The target was the thiamine biosynthesis protein ThiS from Corynebacterium bovis.

Target sequence: MERMMICTDVNGEEHCVEPATTVAELVGGIVDSTRGIAVAVDGRVLPRDRWSETLGDLRPESVDILTVVQGG

Starting nanobody, numbered sequentially along the chain: QVQLVEYGGGSVQAGGYLRLSCVASGSVSSILVTGWYRQAPGKERELVASITNVGRTRYADSVKGRFTISRDNAKNTVYLQMNSLKPEDTAVYYCAAETVPRADIPYWGQGTQVTVSS

Co-folded model of the target and the binder:
């Protein structure tokens, strides 16, 4: 197993994880609940059905965890 | 449904300035990310800058330090301040909004032409 780490900016702070780490795992390690949040990768929203993609595959420069606003 | 209308395109000499506006209407509270894209003739459309619903910004390397994206929530408007313009910036500029629940399919404006002459 390679000990290579993937580092990316998450909400303005650097996070380094193993390449096999999924977006779901990254986000779950930062937030208490994924209810009501969305994720943007490199300035584009990553739909929830793609959160199984790994940081090794995505190699993002940035990840933004966003709160979904409800109501007007 | 979100509608987007771009304003502020035009012609300017190299070294000049333009400010584009993207006015959103409809279900604007559903917008997660607003982005400015550009497409020159014969080229693929490329992301220039984006701003999230919490105000975080991203820029393409080709425009860093020259362009600034910002948002005025009271006017439901996202701006692109374009400084130190170069002929290579000539393109149609599009505003796009990624929303809940259609996060992977953006809403697009009609585009506004920016022409930078030497």
């Amino acid at each position: 197993m390679e000990r290579m780490m993937i580092c990316t900016d998450v909400n303005g702070e650097e996070h380094c994880v193993e390449p096999a780490t999924t977006v779901a795992e990254l986000v779950g390690g930062i937030v208490d609940s994924t209810r009501g949040i969305a994720v943007a990768v490199d300035g584009r929203v990553l739909p929830r059905d793609r959160w199984s993609e790994t940081l090794g595959d995505l190699r993002p420069e940035s990840v933004d965890i966003l709160t979904v606003v409800q109501g007007g | 449904q979100v509608q987007l209308v771009e304003y502020g395109g035009g012609s300017v000499q190299a070294g000049g300035y333009l400010r584009l506006s993207c006015v959103a209407s409809g279900s604007v509270s559903s917008i997660l990310v607003t982005g400015w894209y550009r497409q020159a003739p014969g080229k693929e459309r490329e992301l220039v800058a984006s701003i999230t619903n919490v105000g975080r910004t991203r820029y393409a390397d080709s425009v860093k330090g020259r362009f600034t994206i910002s948002r005025d929530n009271a006017k439901n408007t996202v701006y692109l301040q374009m400084n130190s313009l170069k002929p290579e910036d000539t393109a149609v500029y599009y505003c796009a909004a990624e929303t809940v629940p259609r996060a992977d399919i953006p809403y697009w404006g009609q585009g506004t032409q920016v022409t930078v002459s030497s």

All structures and binding outcomes here were computed by a structure prediction model, not measured in the lab.

The first mutant combined N53M, R56E and V100I, and was predicted to bind much worse than the starting design. Originally, the binder's N53 hydrogen-bonded to the backbone of target T67, R56 lay against target N11 and D64, and V100 met target V68. The mutant had no reliable pose, though charge repulsion between E56 and target D64 was a plausible problem.

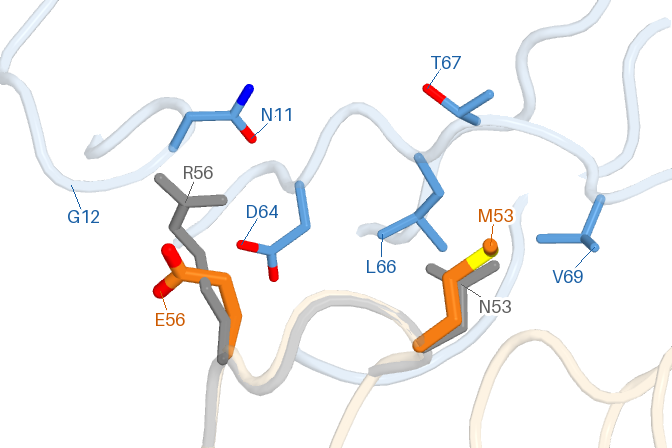
R56E and N53M overlaid on the earlier pose near target N11, D64 and T67, with old side chains gray, new ones orange and target residues blue. The close-ups each come from a single predicted structure, whose polar contacts are dashed; the discussion ignores those that don't recur across predictions.

With R56Y and E98Q, predicted affinity was also far lower. The binder's E98 had formed a salt bridge with target R44 and a hydrogen bond to the backbone of target V45. Both substitutions removed a charge, but without a dependable pose, neither could be singled out.

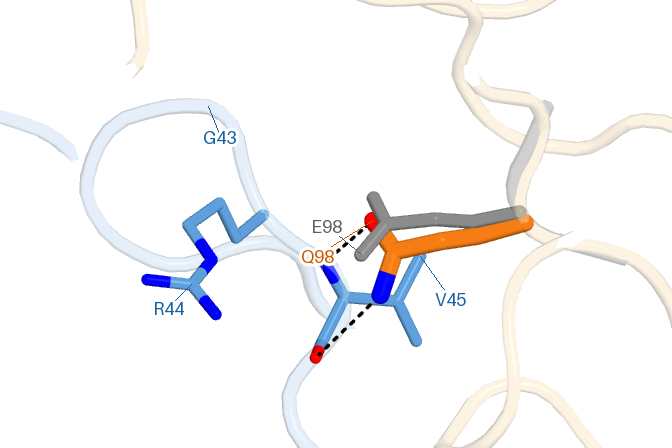
E98Q beside target G43, R44 and V45.

S29A, R58T and A103L left predicted affinity about level, so the starting design remained the incumbent. Binder position 29 lost its hydrogen bond to the backbone of target G71, 58 its bonds to target D9 and S62, and 103 its contact with target V45. Those interactions appeared dispensable here.

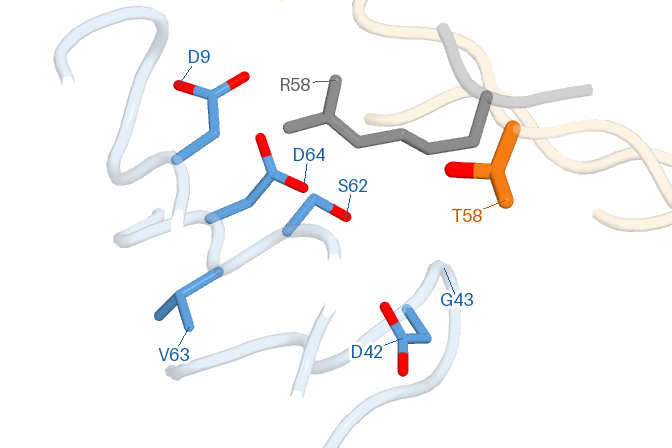
R58T near target D9, G43 and S62.

V33M with V54Y was likewise predicted to bind about as well as the incumbent, and was not kept. The pose shifted: the longer M33 reached target A40 and L66 instead of V45, Y54 rested on target N11 and L66, and the binder's L32 moved from target A38 and V45 to T67 and V68. Gains and losses seemed to cancel.

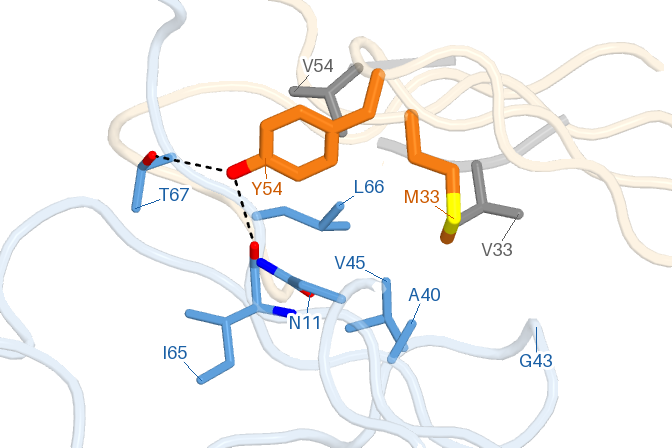
V33M and V54Y among target N11, A40, V45 and L66.

Predicted affinity fell sharply with R56L and R58I. The binder's arginines had faced a polar, acidic patch, R56 beside target N11 and D64, and R58 salt-bridged to target D9. Aliphatic side chains cannot pair with those groups, which may be why no convincing pose emerged.

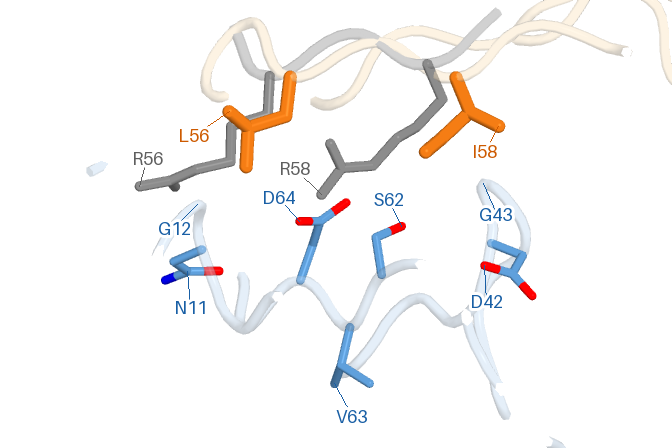
R56L and R58I near target N11, S62 and D64.

The S29T and L32F mutant was predicted to bind worse. The binder's S29 had bonded to the backbone of target G71, while L32 sat against target A38 and V45. A rigid ring may have fitted poorly there, but the new pose was too uncertain to tell.

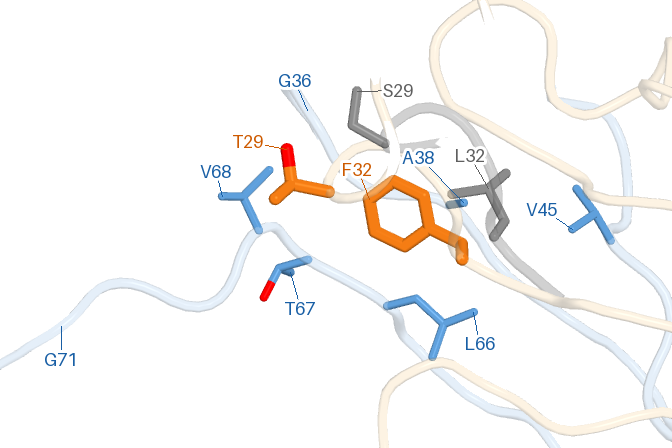
S29T and L32F with target A38, V45 and G71.

Combining V33M, V54Y and E98W gave higher predicted affinity and a new incumbent. M33 again met target A40 and L66, and Y54 now hydrogen-bonded to target N11 and D64. W98 gave up the salt bridge to target R44 but stayed against target V45. Since the other two substitutions had been neutral as a pair, E98W made the difference in this setting, perhaps because its broad, largely nonpolar ring suited the valine.

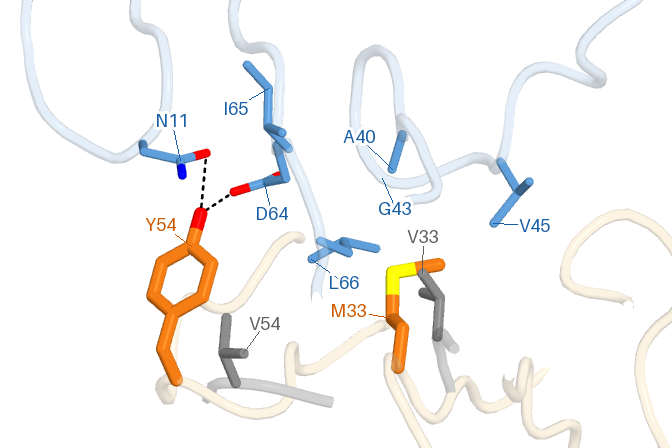
V33M and V54Y near target N11, A40, D64 and L66.

Against this incumbent, Y54F with R56Y was predicted to bind far worse and could not be placed reliably. F54 lacked the hydroxyl available for bonding to target N11 and D64, and Y56 could not reproduce the arginine's salt bridges to target D9 and D64. Losing the positive charge at 56 was a recurring suspect.

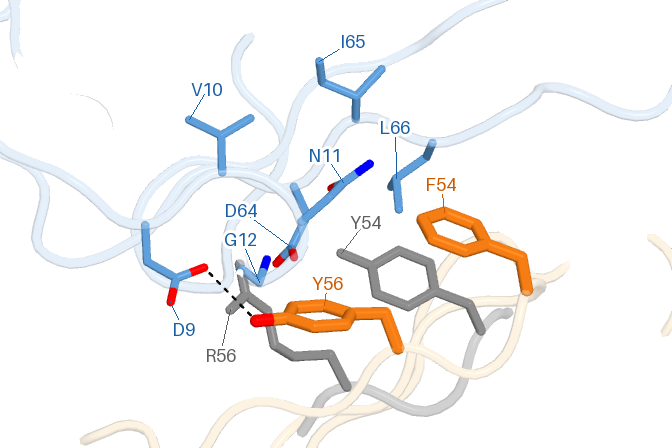
Y54F and R56Y beside target D9, N11 and D64.

M33V, Y54A and D104G together made predicted affinity much lower. Each shrank an interface side chain: M33 had touched target A40 and L66, Y54 target N11, D64 and L66, and D104 target P47. Lost packing was a reasonable explanation, with no trustworthy pose to confirm it.

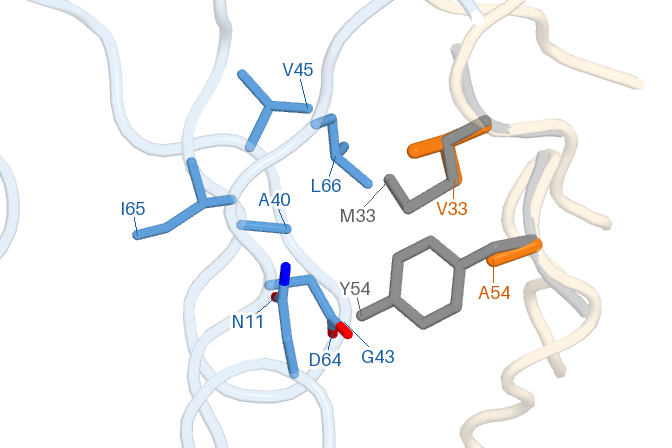
M33V and Y54A overlaid on the earlier pose near target N11, A40 and L66.

S30L with R58Y was predicted to bind better, and both were carried forward. L30 only grazed target V68, as serine had. Y58 exchanged salt bridges with target D42 and E61 for wider packing across target D42, G43, S62 and D64, hydrogen-bonding to the latter two. The binder's S50 also gained a hydrogen bond to the backbone of target G43. The contacts pointed to the tyrosine, although it was not tested alone.

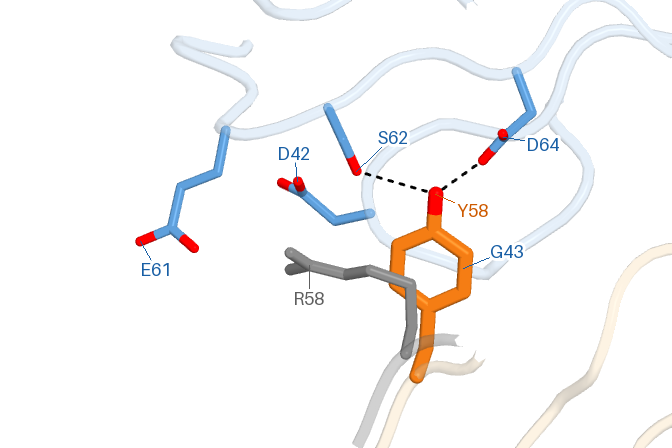
R58Y among target D42, G43, E61, S62 and D64.

For L30M, L32K and Y54F, predicted affinity was far lower. The binder's L32 had spanned target L66, T67 and V68, whereas lysine kept only L66, suggesting that a charge suited this largely nonpolar stretch poorly. F54 left target N11, D64 and L66 for Q70, and M30 made no lasting contact.

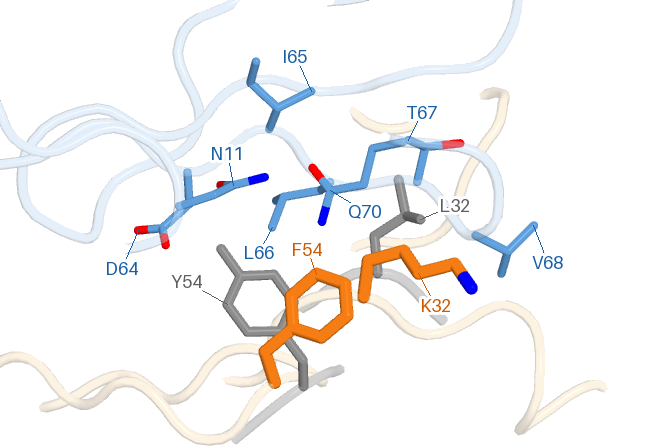
L32K and Y54F near target D64, L66, V68 and Q70.

A mutant carrying L30S, M33T and Y58R was also predicted to bind much worse. The short T33 held on to target L66 but no longer reached A40 or G43, while R58 kept target G43 and S62 but lost D42 and D64. Position 30 had contributed little contact, so thinner packing at 33 and 58 was the likelier cause.

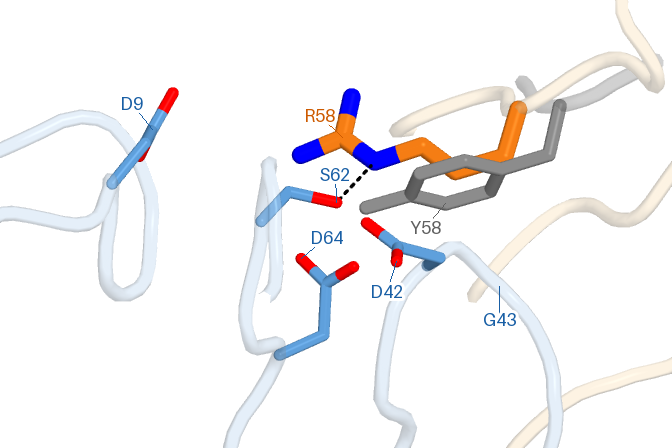
Y58R beside target D42, G43, S62 and D64.

Y54D with Y58F made little difference to predicted affinity, and the incumbent stayed. D54 had no stable contact with the target, although the binder's R56 picked up target N11. F58 lost the hydrogen bonds to target S62 and D64 but still covered target D42 and G43. Neither tyrosine's hydrogen bonds therefore looked essential, so a missing hydroxyl was a weak explanation for the earlier Y54F results.

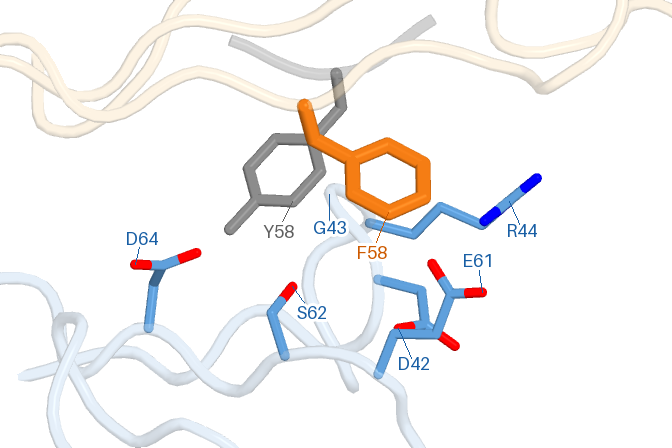
Y58F near target D42, G43, S62 and D64.

Pairing R56K with Y58R sent predicted affinity much lower. K56 kept a salt bridge to target D9 but lost the one to D64, and the binder's M33 came away from target G43. R58 formed salt bridges with target D42 and E61, so the contacts did not readily explain so large a drop.

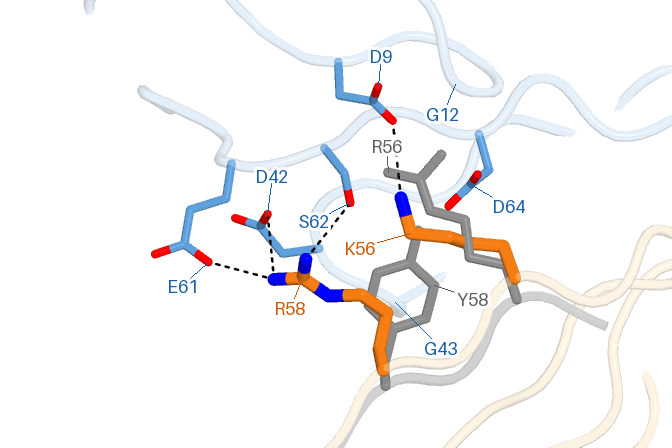
R56K and Y58R with target D9, D42, E61 and D64.

S50A, Y54F and Y58S produced a mutant predicted to bind far worse, with no credible pose. A50 lacked a hydroxyl to offer the backbone of target G43, and S58 was probably too small to replace a ring over target D42 and G43. The part played by F54 could not be separated.

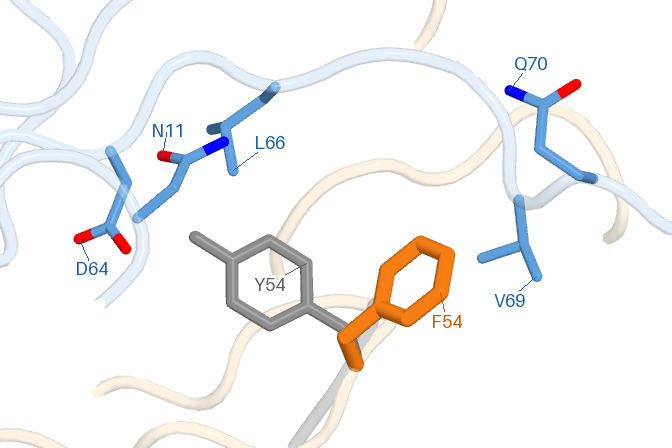
Y54F overlaid on the earlier pose near target N11, D64 and L66.

R56K with Y58F had higher predicted affinity and became the incumbent. K56 kept salt bridges to both target D9 and D64 and added a hydrogen bond to target S62, a former partner of Y58. F58 lay on target D42 and G43. This mutant differed from the R56K and Y58R mutant only at 58, so alongside K56, phenylalanine was strongly favored over arginine. A flat ring may sit well on the exposed backbone of a glycine.

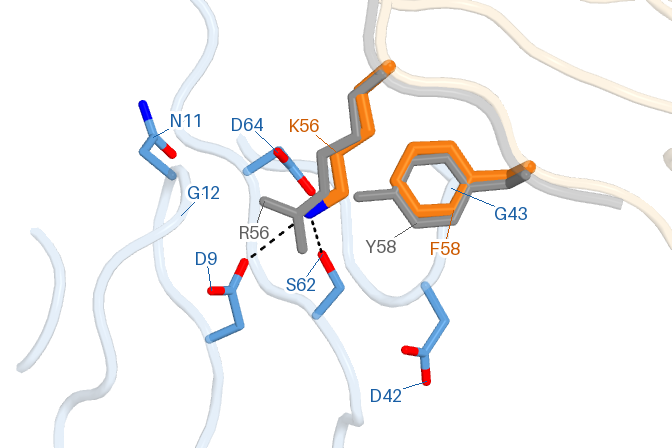
R56K and Y58F among target D9, D42, G43, S62 and D64.

With F58R and D104S, the nanobody was predicted to bind much worse. It lost the ring over target D42 and G43, along with an aspartate that had touched target P47 and R48 and hydrogen-bonded to the latter's backbone. The pose was uncertain, but the result matched the earlier preference for a ring at 58.

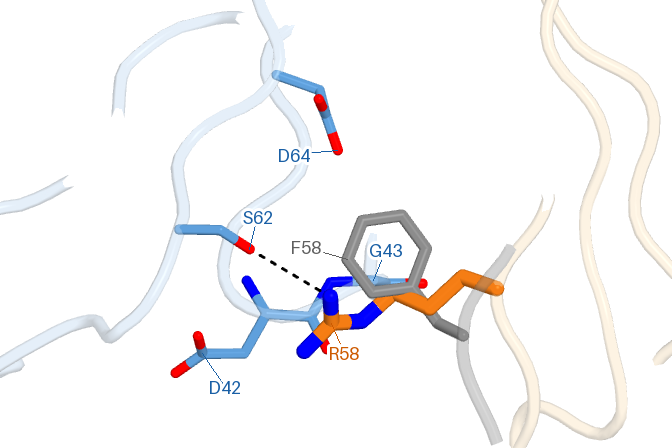
F58R beside target D42, G43, S62 and D64.

The best design overall carried S30L, V33M, V54Y, R56K, R58F and E98W. It was predicted to bind far better than the starting nanobody, with a confidently modelled interface.

Final sequence: QVQLVEYGGGSVQAGGYLRLSCVASGSVSLILMTGWYRQAPGKERELVASITNYGKTFYADSVKGRFTISRDNAKNTVYLQMNSLKPEDTAVYYCAAWTVPRADIPYWGQGTQVTVSS

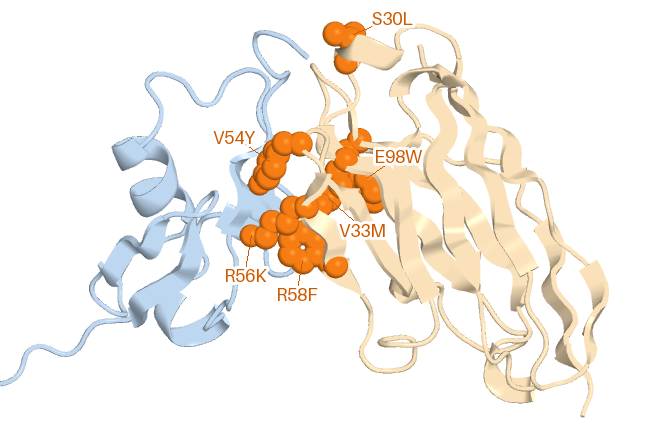
The final complex, with the target pale blue, the binder pale orange and side chains that differ from the start as orange spheres.

Against ThiS, the predictions favored broad nonpolar packing beside a well-placed positive charge. On the binder, that meant leucine at 32 over target L66 to V68, methionine at 33 reaching target A40 and L66, and tryptophan at 98 on target V45. Position 56 called for lysine or arginine facing target D9 and D64, and 58 did best with phenylalanine or tyrosine over target D42 and G43. The binder's S50, N53 and D104 supplied hydrogen bonds to the target backbone, though none was tested alone. Tyrosine at 54 fitted against target L66 but appeared replaceable.

The predictions argued most consistently against removing the positive charge at 56 or trading the ring at 58 back for arginine. Lysine or phenylalanine at 32, phenylalanine at 54, and shortening M33 or D104 also accompanied lower predicted affinity, although always in combination with other substitutions.